Recognition of a DUF305 protein by an antibody Fv

A helical threonine, with an arginine beside it, marked the site on the DUF305 domain-containing protein from Mycobacteriales. In the starting complex with an antibody Fv, this small residue offered hydrogen bonds through its side chain and backbone, as well as a surface for an aromatic ring.

Target sequence: MTFLQMMYPHHDQAVEMAELVPTRSQDQQVIDLAAGIKAAQQPEMTQIQSLLASAGKPDPADGTMNHDMPGMMSPEQMSSLGAMSGPEFDKMWLQMMIDHHRGAVEMAQTEIASGTNPQAKQMAETIVATQQQEIAQMETLLGQK

Starting Fv: VH: QVQLQESGPGLVKPSETLSLTCTVSGFSLLQLDIHWVRQAPGKGLEWLGVINYNGYTKYNTPFTSRLTISVDTSKNQFSLKLSSVTAADTAVYYCARLMFSSRDHWGQGTLVTVSS VL: EIVLTQSPDFQSVTPKEKVTITCRASQSVGNDLHWYQQKPDQSPKLLIKHASLRVSGIPSRFSGSGSGTDFTLTINSLEAEDAATYYCQQSKSLQWTFGQGTKLEIK

Predicted complex (target, then binder):
């Protein structure tokens, strides 16, 4: 259950980062990638809520979470990103989202290796596969900058 | 703590310009998109537009010729101007911080009446 | 412009009943559909974000479902305090739109 409790706010921050893009980027590839990331992570957040509820755990949306999770952005990093626009925003956003995804993959790999809930492990496997592909896409876009 | 407060005159004459200010406190403006939404008496919510800290704006299409939204970063203030008003512009006007990663924050709203 | 059409416009309901409100978008909005509650003389309040994610502090009797063009807000056991007007809103387009609203009254 710790994996699900940590992954929910981790995903929520990715959604927050993606929501900054439409008013700050003019690069259509970045815009489309951010929309795709958001679209992939929101159903997983819903599934996390359902799994935690089935286990009698509190709704993760109601909790205060540990900021020490791998790849999480600090409030200062989020504030700095929000102040950027154009190519500077795109570069910073891509780097921050890559780091964020690597943190999610790290947490998911731990769940695959040592977790006991079959549905949580299935989600962790999907996260590793999807987010490694997205990391590769982001690294390609970042190299073009 | 996050707080938004609309202010401006409650009465505006037809054909004049409606002018409102949203004062924001309790969070960093650097990551903000501020939305303006209005509601005519007994009617539904109508989105007017959005502005970010860097001054990027998007306006609801019917308002593009009359609406100006701006930011004064030195005062933590957002402004709305709506020109050539008519009675149809009588409404409660809200400014709001609407980010779907966190809870929404709305001002209390300010009623603007357009009347002779 | 993405038009959101809610149904019904008005509903008179009995406490403890299940209430269903629908929102239809004129084109796909994916999961970028949100539900607000507004009580008389109050600012709107977000209930459900991204079609189905309940906002912190919102009672579990509220739930959202749907994707693409057809969305539903459900109140599983209506309380007297749920008498309000409910709006859907889409953020798929940067030009946001609201549905026309659904007013719930308690019998």
């Amino acid at each position: 259950m710790t994996f699900l409790q940590m992954m929910y706010p981790h995903h929520d921050q990715a959604v927050e980062m993606a929501e900054l893009v439409p008013t700050r980027s003019q690069d259509q590839q970045v815009i489309d990638l951010a929309a795709g990331i958001k679209a992939a992570q929101q159903p997983e957040m819903t599934q996390i809520q359902s799994l935690l509820a089935s286990a009698g755990k509190p709704d993760p949306a109601d909790g205060t979470m540990n900021h020490d999770m791998p790849g999480m952005m600090s409030p200062e990093q989020m504030s700095s990103l929000g102040a950027m626009s154009g190519p500077e925003f795109d570069k910073m956003w891509l780097q921050m989202m890559i780091d964020h995804h690597r943190g999610a993959v790290e947490m998911a790999q731990t769940e695959i290796a040592s977790g006991t809930n079959p549905q949580a492990k299935q989600m962790a496997e999907t996260i590793v596969a999807t987010q490694q592909q997205e990391i590769a896409q982001m690294e390609t876009l970042l190299g073009q900058k | 703590q996050v707080q938004l407060q609309e202010s401006g005159p409650g009465l505006v004459k037809p054909s004049e310009t409606l002018s409102l200010t949203c004062t924001v406190s309790g969070f960093s403006l650097l990551q903000l998109d501020i939305h303006w939404v209005r509601q005519a008496p007994g009617k539904g919510l109508e989105w007017l537009g959005v502005i970010n800290y860097n001054g990027y704006t998007k306006y609801n299409t019917p308002f593009t010729s009359r609406l100006t939204i701006s930011v004064d970063t030195s005062k933590n203030q957002f402004s709305l101007k709506l020109s050539s008003v008519t009675a149809a512009d009588t409404a409660v006007y809200y400014c709001a911080r609407l980010m779907f990663s966190s809870r929404d924050h709305w001002g209390q709203g300010t009623l603007v009446t357009v009347s002779s | 412009e993405i038009v959101l059409t809610q149904s019904p416009d008005f509903q008179s309901v009995t406490p403890k009943e299940k209430v269903t409100i629908t929102c239809r978008a004129s084109q796909s909005v994916g999961n970028d559909l949100h539900w607000y509650q507004q009580k008389p003389d109050q600012s709107p309040k977000l209930l459900i974000k991204h079609a189905s994610l309940r906002v912190s502090g919102i009672p579990s009797r509220f739930s959202g479902s749907g994707s693409g063009t057809d969305f539903t807000l459900t109140i599983n056991s209506l309380e007297a305090e749920d008498a309000a007007t409910y709006y859907c809103q889409q953020s798929k387009s940067l030009q946001w739109t609201f549905g026309q609203g659904t007013k719930l009254e308690i019998k």

All structures and changes in binding described here were computed, and none was measured. Numbering is sequential along each chain, and heavy and light denote the antibody's chains.

The threonine, target T23, faced heavy CDR-H1 and CDR-H2. CDR-H3 lay against target E16 and E19, while the light chain reached target D12, the helix bearing K38 to T46, and the stretch from D59 to D62. Each round compared one mutation with the baseline, the best design up to that point.

Round 1 made heavy S28→H in CDR-H1, where the serine grazed target S79. Predicted affinity was essentially unchanged, and the serine stayed. The histidine found no lasting partner, suggesting that this position lay too near the rim to matter.

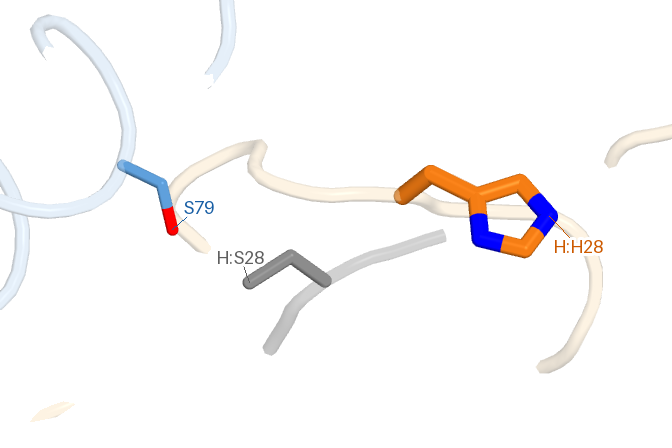
Heavy S28→H is shown near target S79, with the old side chain in gray, the new one in orange and the target in blue. These views use one predicted model apiece and draw its polar contacts as dashes; the text follows the consensus of the predictions, so the two can differ.

In round 2, light N31→Y replaced a CDR-L1 asparagine that only brushed target Q42 and P43. The mutation was expected to enhance affinity and entered the baseline. The tyrosine rested against both residues, and light R54 gained a salt bridge to target D62. Aromatic rings pair well with proline rings and flat amide groups, which probably explained the benefit.

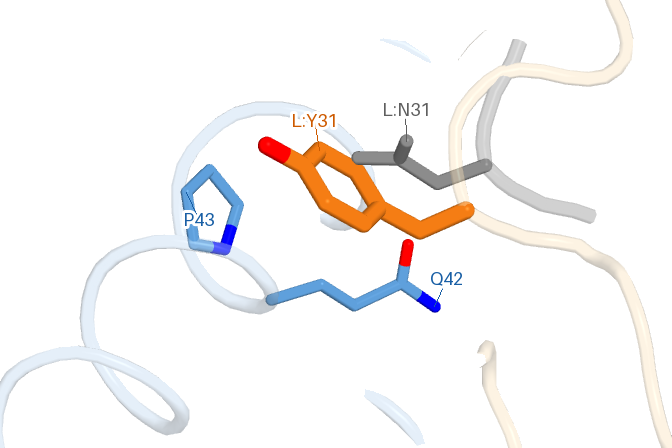
Light N31→Y is shown with target Q42 and P43.

Heavy S101→Y, in round 3, altered a CDR-H3 serine that lay against target E16 and hydrogen-bonded to it. No appreciable change in affinity was predicted, so the baseline stood. The tyrosine kept the contact without the hydrogen bond, while heavy M99 met target L20. The gain and loss may have cancelled.

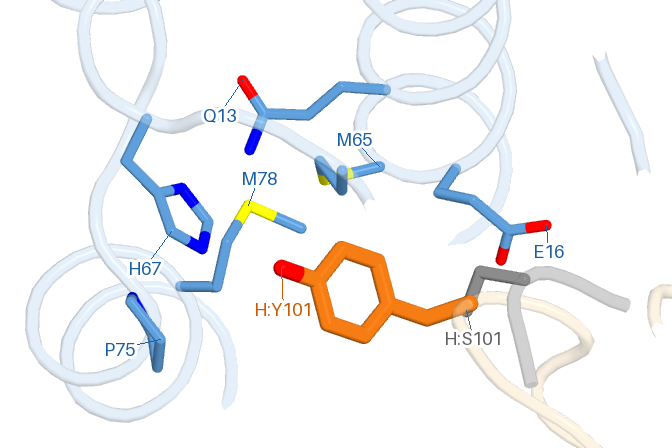
Heavy S101→Y is shown among target Q13, E16, M65, H67, P75 and M78.

Round 4 tested light Y31→G, removing the ring that covered target Q42 and P43. This was expected to reduce affinity, and the tyrosine was retained. Glycine kept only a faint contact with target Q42, consistent with the ring having supplied useful packing.

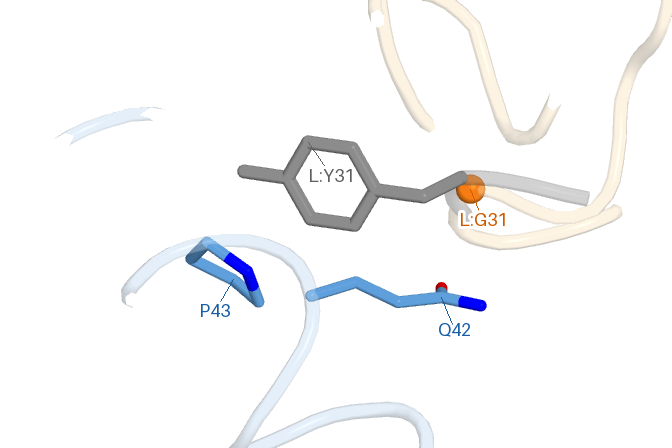
Light Y31→G is shown beside target Q42 and P43.

In round 5, heavy N52→M changed the CDR-H2 asparagine that hydrogen-bonded to the backbone of target T23. A large reduction in affinity was expected, and the mutation was dropped. Methionine lay against the threonine but could not replace the bond. Heavy N54 also lost its bond to the backbone of target A83, and at target D62 a hydrogen bond from light S56 replaced the salt bridge from light R54. The short amide probably both satisfied the target backbone and positioned its own loop.

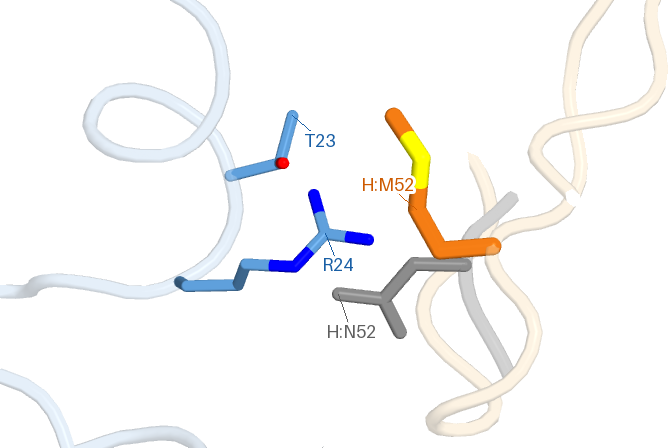
Heavy N52→M is shown with target T23 and R24.

Light Y31→L, in round 6, put an aliphatic side chain where the ring met target Q42 and P43. It was expected to reduce affinity and was not kept. Leucine packed against target P43 alone. The salt bridge between light R54 and target D62 disappeared, although heavy S28 gained a hydrogen bond to target S79. Taken with asparagine and glycine, leucine suggested that the position needed a face broad enough to span both target residues.

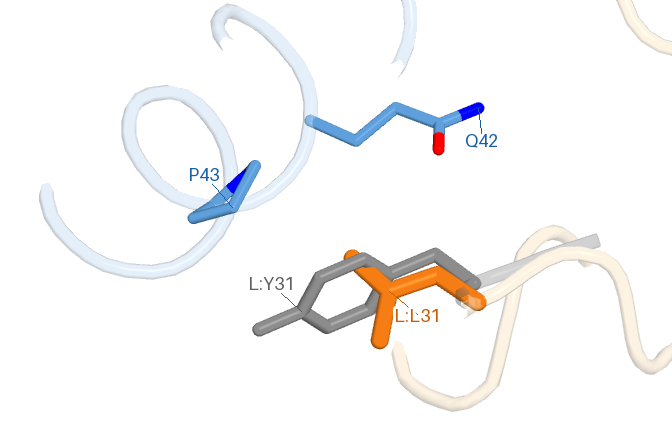
Light Y31→L is shown against target Q42 and P43.

Round 7 introduced heavy D33→S in CDR-H1. The aspartate had nestled against target T23, hydrogen-bonded to it and formed a salt bridge with target R24. The mutation was expected to reduce affinity sharply, leaving the baseline in place. The variant could not be placed reliably on the target, so its contacts were unknown. Loss of the charge and reach needed to engage the arginine was a likely cause.

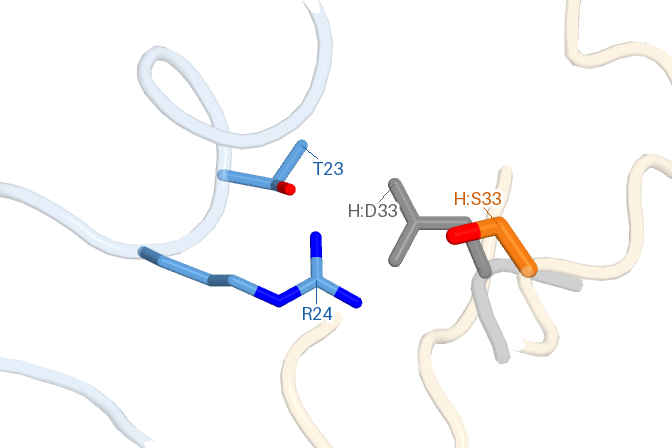
Heavy D33→S is shown with target T23 and R24.

In round 8, heavy Y56→F removed the hydroxyl from the CDR-H2 ring that leaned on target T23. Enhanced affinity was expected, and this variant became the baseline. Phenylalanine preserved the contact, while heavy Q31 ceased to pack against target S79. The contacts did not explain the gain, though a hydroxyl without a partner can be costly to withdraw from water.

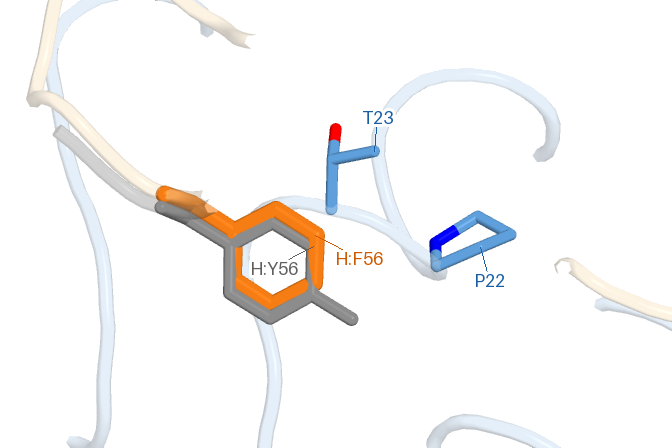
Heavy Y56→F is shown beside target P22 and T23.

Heavy F56→T followed in round 9, exchanging the ring on target T23 for a small, branched side chain. Because it was expected to reduce affinity, phenylalanine remained. The new threonine scarcely reached target T23, which suggested that the bulk of a ring was needed to close the gap.

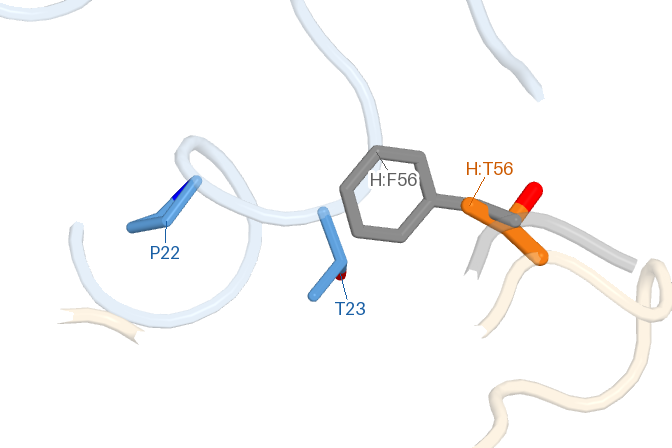
Heavy F56→T is shown with target P22 and T23.

Round 10 made heavy S101→K. In this baseline the serine touched target E16, and its backbone hydrogen-bonded to target E19. Affinity was expected to stay about the same, and the lysine was not adopted. It lay along target E16 and formed a salt bridge with it, but such a pair may only repay the cost of shedding water and ordering a flexible chain. Like tyrosine, lysine offered no evident advantage here.

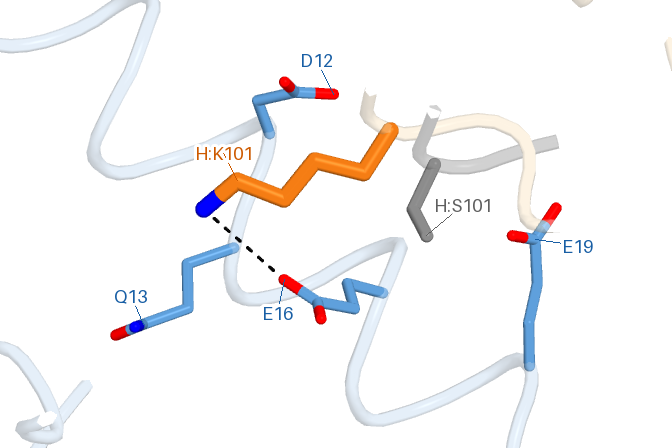
Heavy S101→K is shown among target D12, Q13, E16 and E19.

In round 11, light S56→M lengthened a CDR-L2 residue that skimmed target A61 and D62. Predicted affinity held level, and so did the baseline. Methionine settled against target D62, but the backbone of light G57 lost its hydrogen bond to that residue, in what appeared to be an even trade.

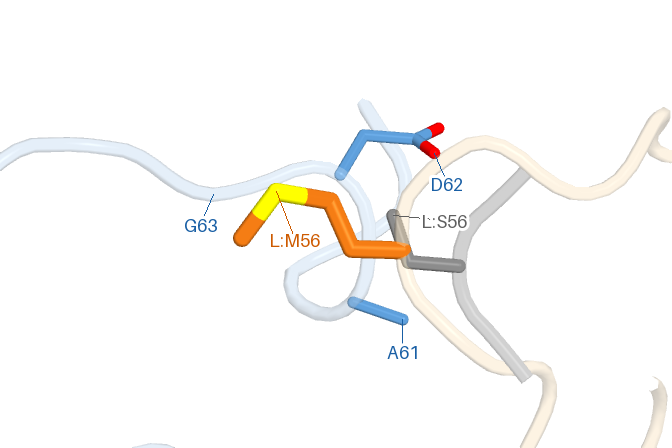
Light S56→M is shown near target A61, D62 and G63.

Light S52→Y, in round 12, replaced the CDR-L2 serine that hydrogen-bonded to target T46. It was expected to reduce affinity greatly and was set aside. The tyrosine pressed on the threonine without that bond. Light K49 lost its salt bridge to target D12, light L53 its packing with target M45, and light G57 its backbone bond to target D62, while heavy Q31 gained contact with target M78. Such scattered changes suggested that the ring was too large and had shifted the Fv.

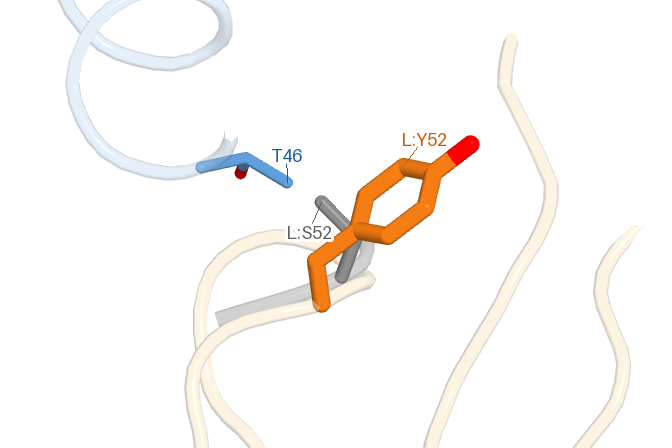
Light S52→Y is shown with target T46.

Round 13 tested heavy F100→P in CDR-H3, where phenylalanine lay over target E19 and bonded to it through the backbone. The mutation was expected to enhance affinity and was carried forward. Proline, which has no backbone NH to donate, hardly touched the glutamate. Instead, heavy M99 packed against it and heavy S101 hydrogen-bonded to it. The proline may have held the loop in a shape that presented these neighbors better.

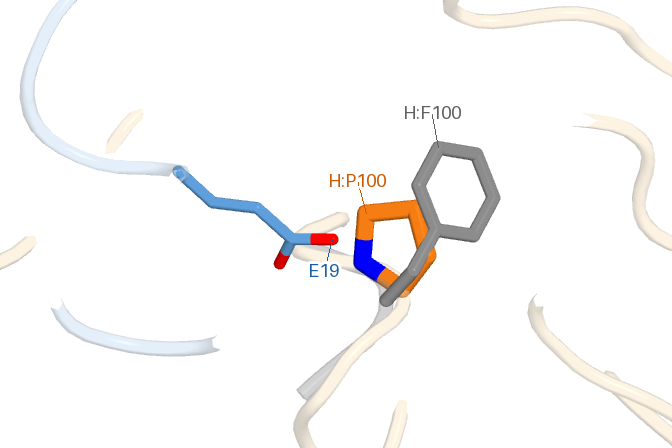
Heavy F100→P is shown beside target E19.

In round 14, light G30→V added a side chain at a CDR-L1 position with no persistent target contact. The variant was expected to have enhanced affinity and took over as the baseline. Valine made glancing contact with target A39, and light H50 shifted its packing from target Q42 to V15. So slight a contact hardly explained the result, and a less flexible loop may have contributed.

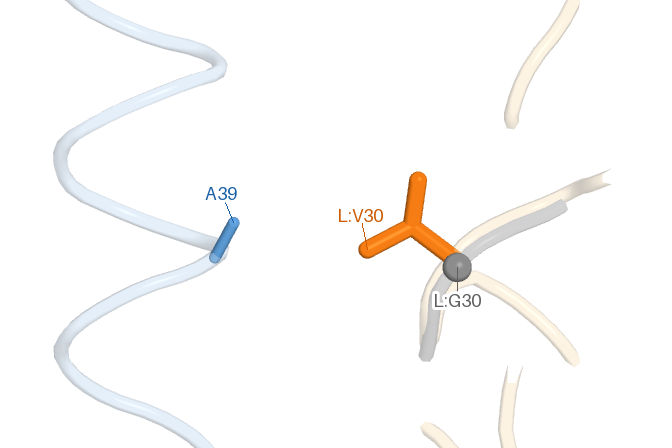
Light G30→V is shown near target A39.

Heavy L30→G, in round 15, removed a CDR-H1 side chain that by then only grazed target S79. Little change in affinity was predicted, and leucine was kept. Glycine sat loosely near target R24, S79, G82 and A83, while heavy D33 lost its packing against target T23. The leucine apparently added little in this setting.

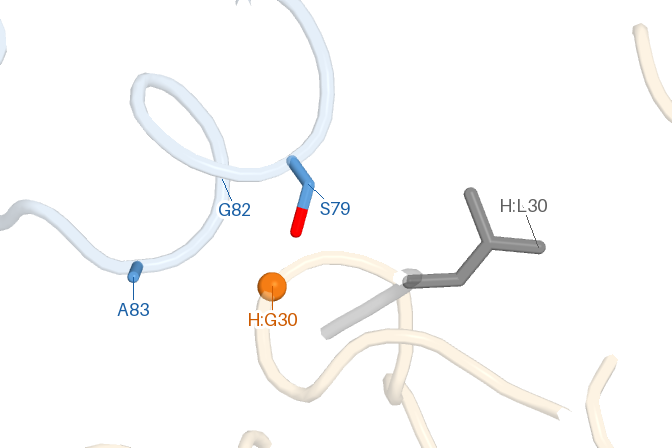
Heavy L30→G is shown with target S79, G82 and A83, the earlier Fv being superposed on the new pose.

Round 16 made light D32→K, reversing the charge of the CDR-L1 residue that formed a salt bridge with target K38. A steep reduction in affinity was expected, so the aspartate stayed. No dependable arrangement of the complex emerged. Replacing an attractive pair with neighboring positive charges was the probable reason.

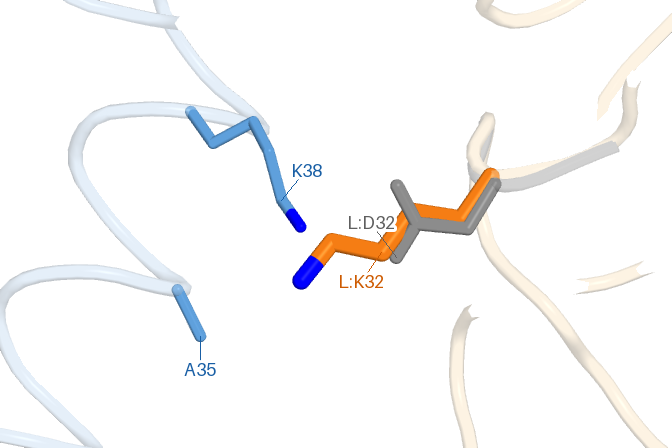
Light D32→K is shown with target A35 and K38, the variant being superposed on the baseline pose.

In round 17, light R54→M replaced a CDR-L2 arginine that rested on target D59 and formed salt bridges with it and target D62. Affinity was expected to remain much the same, and the baseline was retained. Methionine packed against target Q49 and D59, and its backbone bonded to that glutamine, as did the backbone of light S52. Light L53 met target Q42, and light S56 hydrogen-bonded to target D62. These additions plausibly offset the lost salt bridges.

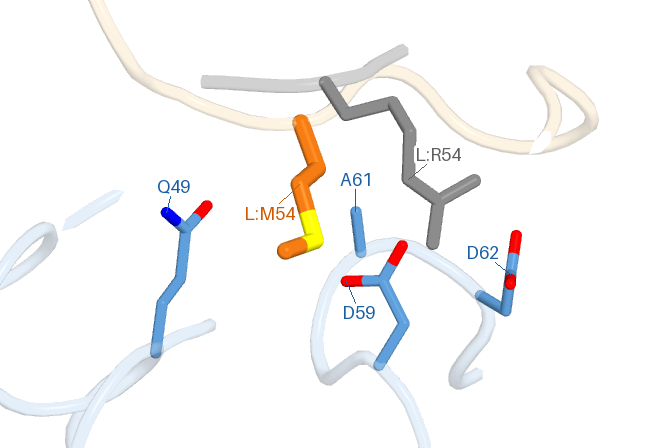
Light R54→M is shown among target Q49, D59, A61 and D62.

The best design was the baseline set in round 14, carrying heavy Y56→F/F100→P and light G30→V/N31→Y. Together these mutations were expected to enhance affinity greatly over the start, and the interface was modelled with confidence.

Final Fv: VH: QVQLQESGPGLVKPSETLSLTCTVSGFSLLQLDIHWVRQAPGKGLEWLGVINYNGFTKYNTPFTSRLTISVDTSKNQFSLKLSSVTAADTAVYYCARLMPSSRDHWGQGTLVTVSS VL: EIVLTQSPDFQSVTPKEKVTITCRASQSVVYDLHWYQQKPDQSPKLLIKHASLRVSGIPSRFSGSGSGTDFTLTINSLEAEDAATYYCQQSKSLQWTFGQGTKLEIK

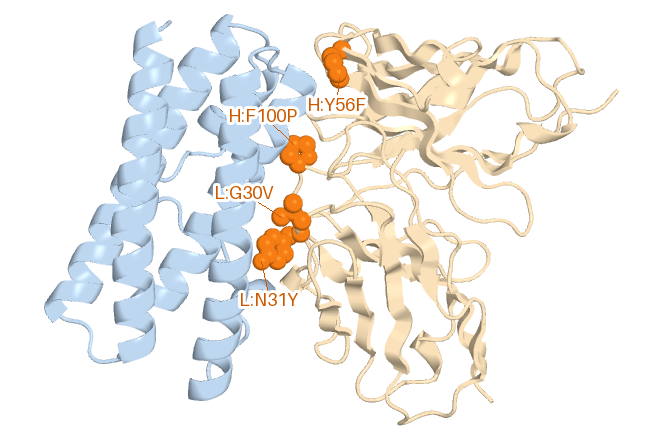
The whole final complex is shown with the target in pale blue, the Fv in pale orange and the side chains that differ from the start as orange spheres.

Against this target, the predictions favored a core of short polar side chains: aspartate at heavy 33 for target T23 and R24, asparagine at heavy 52 for the backbone of target T23, aspartate at light 32 for target K38, and serine at light 52 for target T46. Around these they favored aromatic faces, with tyrosine at light 31 across target Q42 and P43 and phenylalanine at heavy 56 on target T23. Proline at heavy 100 and valine at light 30 were also preferred, perhaps for their effect on loop shape.

Heavy 28, 30 and 101 and light 54 and 56 tolerated the replacements tried, but even new contacts there brought no predicted gain. The changes to avoid, on these predictions, were removing or reversing the negative charges facing target R24 and K38, putting bulk in place of the hydrogen-bonding side chains at heavy 52 and light 52, and trading either favored ring for a smaller side chain.